Nanobody variants against the bacterial ribonuclease VapC

Target sequence, VapC: MATLIDSSVLIAAERGQLDFDAIAIDEDVAISAMTASELLHGVHRARTPAQRHRRQAFLEGLMAQLPVIAFDLIVARVHASLWADLAKRGVAVGERALMIGATAIAKGYAVATRDERSFPKIPGLKVSRL

Starting nanobody sequence: EVQLVESGGGLVKPGGSLRLSCAASGFTVSELIMAWFRQAPGKEREFVSAIRKRGSTLYADSVKGRFTISRDNAKNSLYLQMNSLRAEDTAVYYCAADYLIIRPTGPNNNWYYWGQGTLVTVSS

Co-folded model of the target and the binder:
């Protein structure tokens, strides 16, 4: 099964808190467009030219190695259904996590994340905690 | 500016040893995953060895037991100790670095930073 890598895992790897390639993900990996947006936001928020360079180099290297999965209409239909269902149940899930989770469900991915709070609440989502 | 400068190449007889160095500037060597690649004449560049940010190492099967990758944070340098050298080890050796590599041993030549290379010739 293919796996979407959440920004929490990627940031931990960038900071040297884990070695991404050593965590033995045997499957194809990708990131969602929402995750790409989060990392790009960090490039724009950099406080120094050196920090901006590091963040840009990280993201460019990452995108050269794996695909970015769009938030297309197929994903949007799944997202809307999940959003309505969660609202009906009174379950709060962050907008970022819901967009990533909807991408995963719509495209047949599991999610690898260090976020133990949001992703497990999304019905039908397969989650690998790192 | 990030720079990687290799040194230590030369001519060596089969069975001999060499130690390659890669001086890094613009980052601390433990901040990135670092690797050695090599390219023999007329062949594609191939993975030799890597050291991860946390210090664990990887080796191509062809060099396991003969080559040792290491780094020295005080000198901000990456090293490759090459023992039991063979004619087929003749190549230009490159130092490479990146912030994150999905499959270091794969056919991925898209590492972000590269040195200019140092020639190793193994010949009688």
């Amino acid at each position: 099964m293919a796996t979407l890598i959440d920004s929490s895992v990627l940031i931990a790897a960038e900071r040297g808190q884990l070695d991404f390639d050593a965590i033995a993900i045997d499957e194809d990996v990708a990131i969602s467009a929402m995750t790409a947006s989060e990392l790009l936001h960090g490039v724009h928020r950099a406080r120094t030219p050196a920090q901006r360079h590091r963040r840009q180099a990280f993201l460019e290297g990452l995108m050269a190695q794996l695909p970015v999965i769009a938030f297309d209409l197929i994903v949007a239909r799944v997202h809307a259904s999940l959003w309505a269902d969660l609202a009906k149940r009174g379950v709060a899930v962050g907008e970022r996590a819901l967009m990533i989770g909807a991408t995963a469900i719509a495209k047949g991915y599991a999610v690898a994340t260090r976020d133990e709070r949001s992703f497990p609440k999304i019905p039908g989502l397969k989650v690998s905690r790192l | 500016e990030v720079q990687l400068v290799e040194s230590g190449g030369g001519l060596v007889k089969p069975g001999g040893s060499l130690r390659l160095s890669c001086a890094a500037s613009g980052f601390t060597v433990s901040e990135l995953i670092m690797a050695w690649f090599r390219q023999a004449p007329g062949k594609e560049r191939e993975f030799v060895s890597a050291i991860r940010k946390r210090g664990s190492t990887l080796y191509a099967d062809s060099v396991k037991g003969r080559f040792t990758i290491s780094r020295d944070n005080a000198k901000n340098s990456l090293y490759l100790q090459m023992n039991s050298l063979r004619a087929e080890d003749t190549a230009v050796y490159y130092c490479a670095a990146d912030y994150l590599i999905i499959r270091p041993t794969g056919p991925n030549n898209n590492w972000y930073y590269w040195g200019q290379g140092t020639l190793v010739t193994v010949s009688s």

The site on VapC spanned two largely helical stretches, A13 to E27 and H53 to L66, combining the acidic D19 and D21 with the hydrophobic F20, F58, L62 and L66. In the starting nanobody, CDR2 lay along the first stretch and CDR3 reached across both. Residues are numbered sequentially along each chain, with no antibody numbering scheme.

All structures and outcomes here were computed predictions, and none was measured experimentally. Each candidate carried one or more swaps in the nanobody and was compared with the working design, the best one up to that point.

Candidate 1. When S to R at position 56 was introduced into the starting design, predicted binding declined. The CDR2 serine had only grazed target D19, and the arginine variant could not be placed reliably on the target. A positive charge beside an aspartate can be attractive, but there was no trustworthy geometry to show why it did not help here. The swap was dropped.

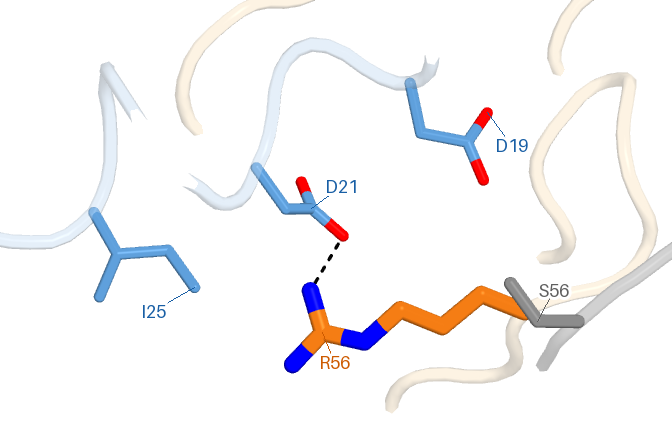
S to R at position 56 near target D19, D21 and I25, with the old side chain in gray, the new one in orange and target residues in blue. Dashes in these pictures mark polar contacts in a single prediction; the description keeps to bonds found in a majority of the models.

Candidate 2. The read on I to T at position 101 was a large predicted loss in affinity. This CDR3 isoleucine had made only light contact with target F20, D21 and Q65, too little to explain the drop, and the variant had no dependable binding mode. Threonine keeps the branched shape but is smaller and more polar, so hydrophobic bulk may have been supporting the loop itself. Isoleucine stayed.

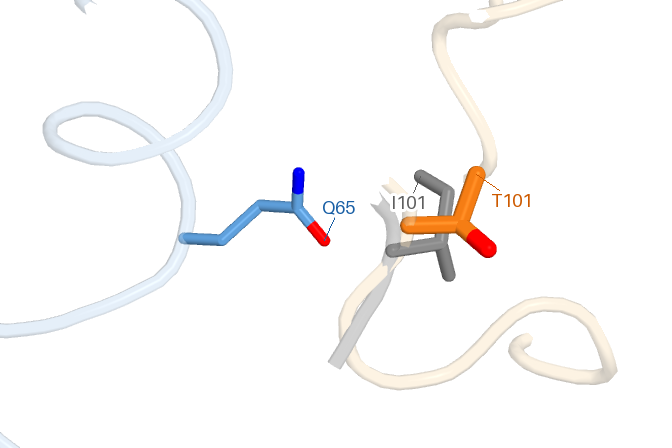
I to T at position 101, beside target Q65.

Candidate 3. The predicted affinity of the variant with N to R at position 110, set against the working design, came out ahead. The CDR3 asparagine had brushed target A64, and arginine brushed both A64 and Q65. Elsewhere, binder R103 gained a hydrogen bond to the backbone of target A24. With such faint direct contact, the benefit may have come from a shift in how the loop sat. This candidate became the working design.

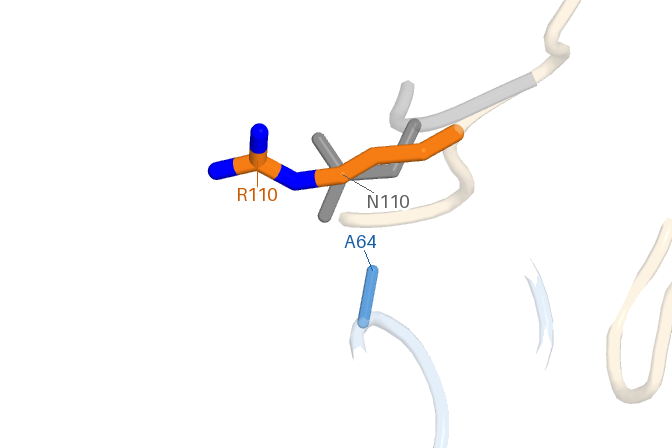
N to R at position 110, beside target A64.

Candidate 4. For K to V at position 53 together with I to Q at position 102, the computed binding verdict was strongly unfavorable. In CDR2, the lysine had hydrogen-bonded to the backbone of target A13 and E14 and rested against G16. In CDR3, the isoleucine had packed against target F20, Q65 and L66, with its backbone bonded to Q65. No credible complex emerged for the variant. Valine has no side-chain hydrogen-bond donor, and glutamine brings a polar amide to a hydrophobic surface, so either could have been responsible. Neither was kept.

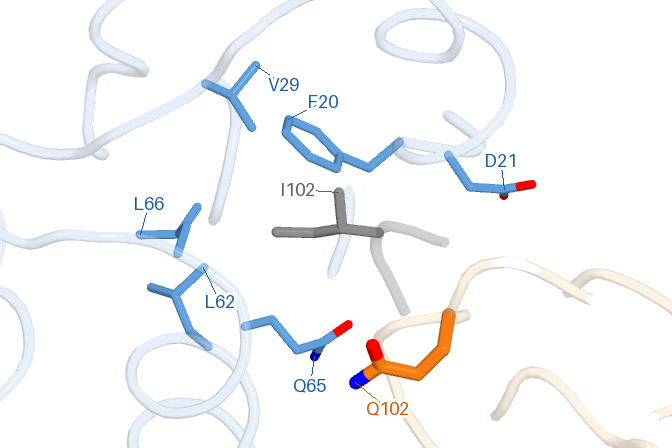
I to Q at position 102, laid onto the earlier design's pose, among target F20, D21, L62, Q65 and L66.

Candidate 5. With S to R at position 56, now on the design carrying R110, modelled affinity fell. Where serine had skimmed target D19, arginine lay against D21 and formed a salt bridge with it. Binder L100 picked up contact with target L62, while binder P104 lost its packing against D21. Binder R52 had paired with that aspartate from the start, so another arginine may have added too little to pay for the rearrangement. The working design was unchanged.

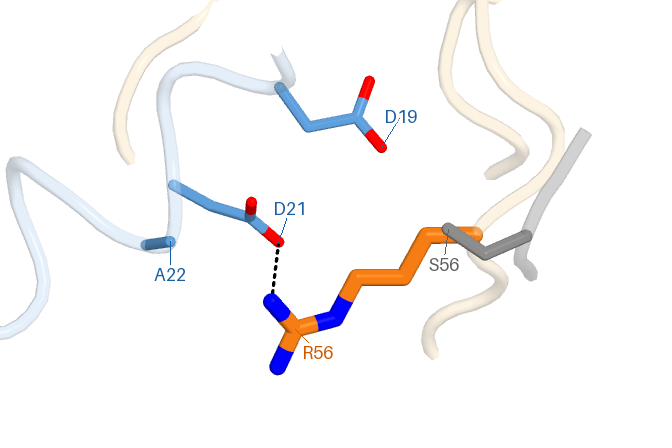
S to R at position 56, with target D19, D21 and A22.

Candidate 6. The variant with P to R at position 104 was built from the working design and was predicted to be much the weaker binder. The CDR3 proline had sat against target D21, and the variant's position on the target was uncertain. Proline restricts the backbone, and its hold on the loop's shape probably mattered more than any attraction between arginine and the aspartate. Proline was retained.

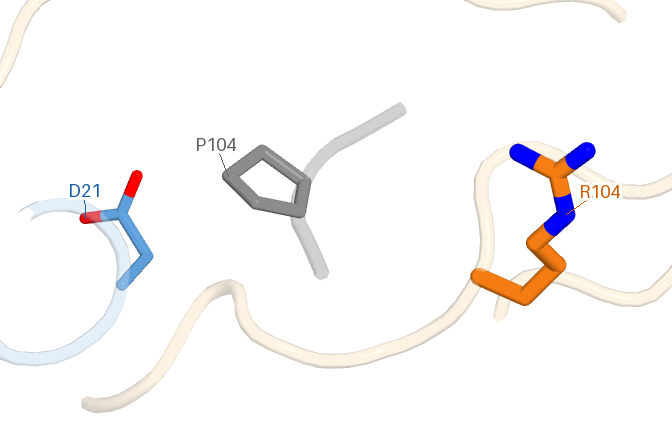
P to R at position 104, overlaid on the earlier design's pose, next to target D21.

Candidate 7. When R to S at position 54 and I to G at position 101 were introduced, predicted binding declined sharply. The CDR2 arginine had hydrogen-bonded to the backbone of target Q17 and stretched along Q17, L18 and D19, while the isoleucine had lightly touched target D21 and Q65. The variant found no convincing fit. Serine was probably too short to cover that target loop, and glycine may have loosened CDR3, but the two effects could not be separated. Both swaps were discarded.

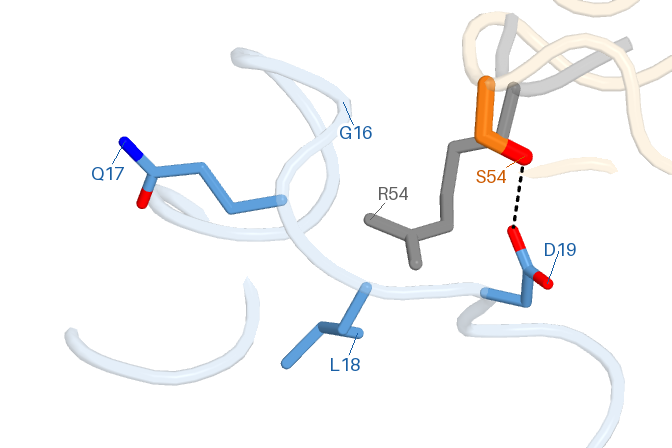
R to S at position 54, alongside target G16, Q17, L18 and D19.

Candidate 8. L to D at position 58 read as a large loss in expected affinity. This CDR2 leucine had made no lasting contact with the target, and the variant could not be positioned with confidence, so contacts did not explain the result. An added negative charge may have been repelled by the acidic surface around target D21, or leucine may have contributed to the nanobody's own packing. The swap was not carried forward.

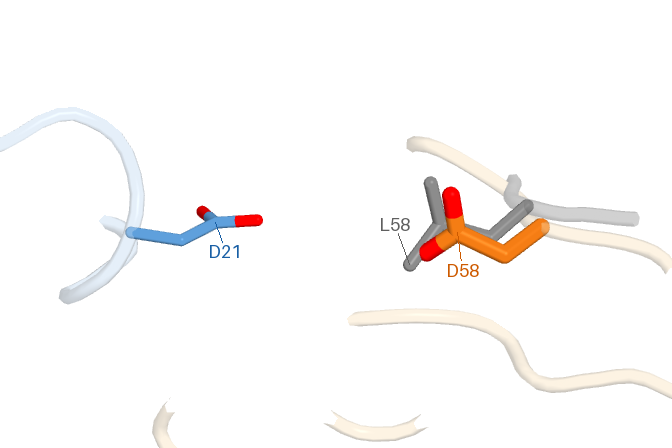
L to D at position 58, with target D21.

Candidate 9. Set against the working design, the variant with R to Y at position 54 and L to G at position 58 came out far behind in computed affinity. The arginine had followed target Q17 to D19 and bonded to the Q17 backbone, whereas the leucine had no regular target partner. No reliable arrangement was obtained for the variant. Tyrosine lacks arginine's charge and flexibility, and glycine can destabilize a strand, so either or both may have done the damage. Neither swap stayed.

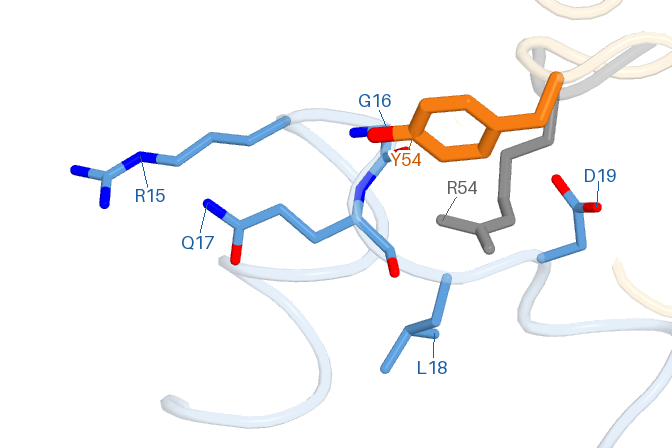
R to Y at position 54, laid onto the earlier design's pose, along target R15 to D19.

Candidate 10. For I to N at position 102 combined with Y to W at position 112, the predicted verdict on binding was highly unfavorable. The isoleucine had rested on target F20, Q65 and L66, and the CDR3 tyrosine had packed against target A57 and hydrogen-bonded to E60. The variant's contacts could not be established. As in candidate 4, a polar amide at position 102 accompanied a large loss, which suggested a need for hydrophobic packing there, although a second swap clouded both results. The pair was set aside.

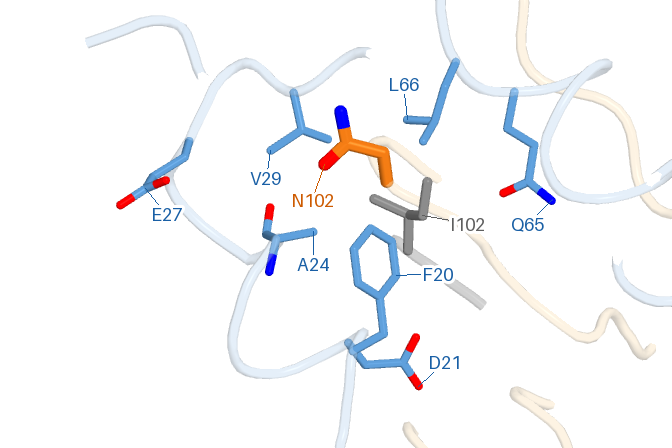
I to N at position 102, among target F20, D21, A24, Q65 and L66.

Candidate 11. With I to K at position 33, modelled affinity fell steeply. This CDR1 isoleucine had only just reached target D21, and the lysine variant had no well-defined placement. So marginal a contact did not account for the loss. A long, charged side chain may have disturbed packing among the binder's loops, despite the nearby aspartate. The working design kept its isoleucine.

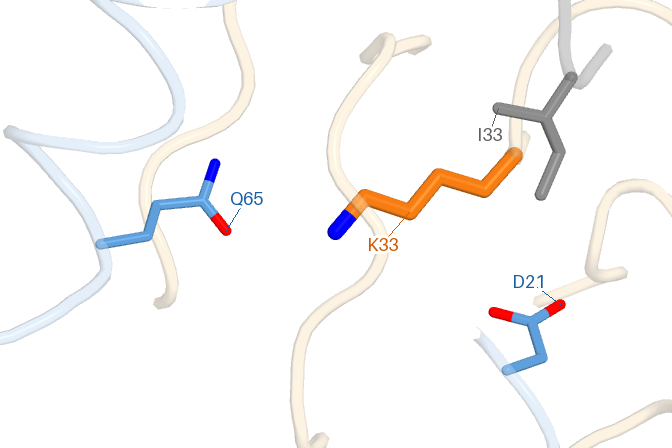
I to K at position 33, near target D21 and Q65.

Candidate 12. The variant with S to R at position 56 and L to V at position 100 was built from the working design and was predicted to be the stronger binder. In CDR3, valine kept leucine's packing against target F20 and F58 and its backbone hydrogen bond to Q65, and it added G61 and L62. The new arginine only grazed target D19, as serine had, along with A22. Binder Y112 gained packing against target H53 but lost its hydrogen bond to E60, and binder P104 lost its packing against target D21. Candidate 5 differed only in having leucine at position 100 and had fallen behind, which pointed to valine as the helpful swap, at least alongside R56. Its shorter side chain may have let the loop settle closer to the helix. Both swaps entered the working design.

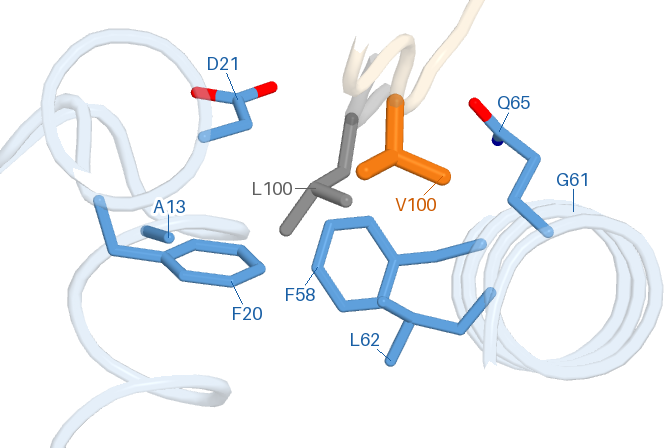
L to V at position 100, among target F20, F58, G61, L62 and Q65.

Candidate 13. When Y to K at position 112 was introduced, predicted binding held roughly steady. Tyrosine had packed against target H53 and A57, which lysine merely brushed, and binder Y113 lost its hydrogen bond to H53. Giving up these contacts at little apparent cost suggested that this end of the interface bore little of the load. With no clear gain, tyrosine remained.

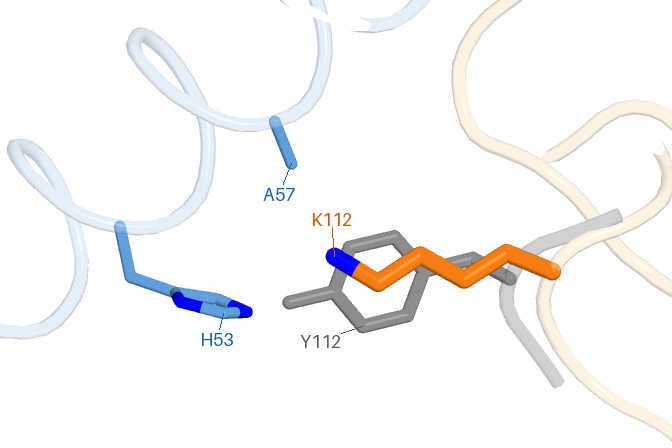
Y to K at position 112, beside target H53 and A57.

Candidate 14. The read on R to N at position 52 was a heavy loss in predicted affinity. This CDR2 arginine had lain across target D19, D21 and A22 and formed a salt bridge with D21. The variant gave no dependable complex. Asparagine is shorter and neutral, so it could not replace the charge pairing and probably could not span the same surface. Arginine was kept.

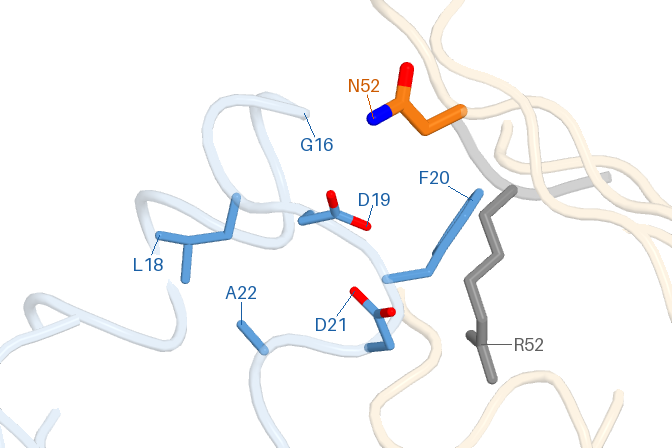
R to N at position 52, with target G16 and L18 to A22.

Candidate 15. The computed affinity of the variant with Y to E at position 99 came out far behind that of the working design. The CDR3 tyrosine had hydrogen-bonded to target H53 and packed against target R54, A57 and F58. Glutamate could in principle pair with that target arginine, but no reliable placement was found. Losing the broad ring against the helix was the likely cost, and the swap was dropped.

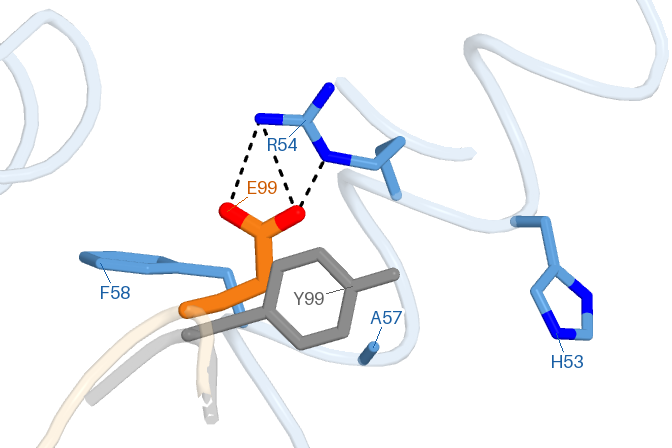
Y to E at position 99, facing target H53, R54, A57 and F58.

Candidate 16. For Y to V at position 99, the modelled binding verdict was strongly unfavorable. Tyrosine had covered the helix face at target H53, R54, A57 and F58, while the valine variant's fit was unresolved. Taken with the glutamate result, this suggested that hydrophobic character alone was insufficient and that the position needed tyrosine's reach, ring or hydroxyl. Tyrosine stayed.

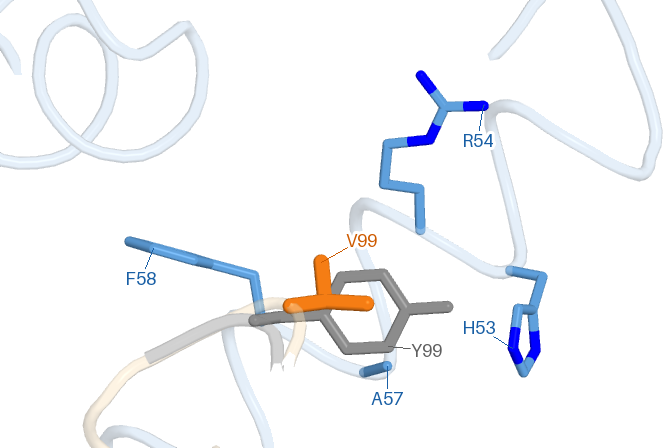
Y to V at position 99, overlaid on the earlier design's pose, with target H53, R54, A57 and F58.

Candidate 17. With L to Y at position 58, predicted affinity rose. Leucine had lacked a consistent target contact, whereas tyrosine packed against target I25. Binder R103 also came to rest on I25, and binder I102 lost its packing against target F20. The longer, uncharged side chain seemed to bridge a gap that leucine could not, and that the aspartate and glycine tried earlier would have been too short to cross. The swap was kept.

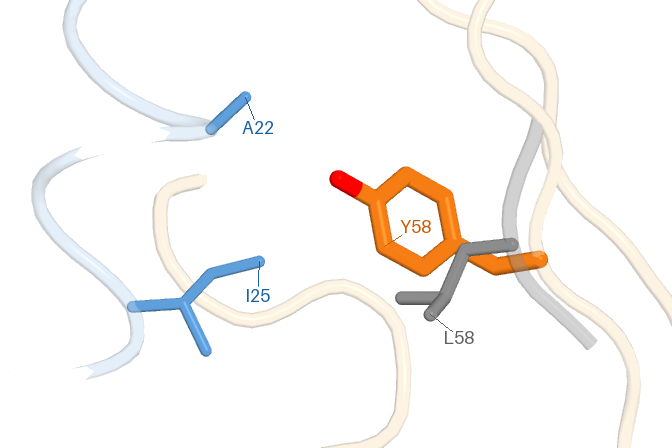
L to Y at position 58, near target A22 and I25.

Candidate 17 was the best design overall, carrying S to R at position 56, L to Y at position 58, L to V at position 100 and N to R at position 110. It was predicted to bind far better than the starting nanobody, although confidence in its modelled interface was only moderate.

Final sequence: EVQLVESGGGLVKPGGSLRLSCAASGFTVSELIMAWFRQAPGKEREFVSAIRKRGRTYYADSVKGRFTISRDNAKNSLYLQMNSLRAEDTAVYYCAADYVIIRPTGPNNRWYYWGQGTLVTVSS

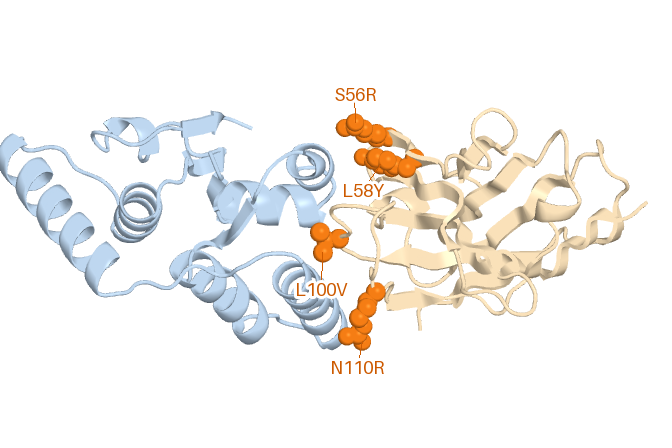
The whole final complex, with the target in pale blue, the binder in pale orange and side chains that differ from the start as orange spheres.

Along the first stretch of VapC, the predictions favored long, basic CDR2 side chains. The clearest case was arginine at binder position 52, paired with target D21. Binder K53 and R54 bonded to the target backbone at A13 and Q17, respectively, but were replaced only in double swaps. Tyrosine at binder position 58 extended the interface to target I25, where binder R103, never swapped, also packed and bonded to the surrounding backbone.

In CDR3, the predictions favored tyrosine at position 99 against the target helix, compact valine at 100 against target F20, F58, G61 and L62, and, less certainly, a hydrophobic residue at 102. The backbone at positions 100 and 102 hydrogen-bonded to target Q65. Isoleucine at 101, proline at 104 and arginine at 110 were preferred despite limited contact, perhaps for their effect on loop shape, while position 112 tolerated lysine.

The predictions disfavored acidic residues at binder positions 58 and 99, and smaller side chains at 52, 99 and 101. They also argued against adding positive charge simply because target D19 and D21 were close, since such swaps at positions 33, 56 and 104 each lowered predicted affinity when made alone.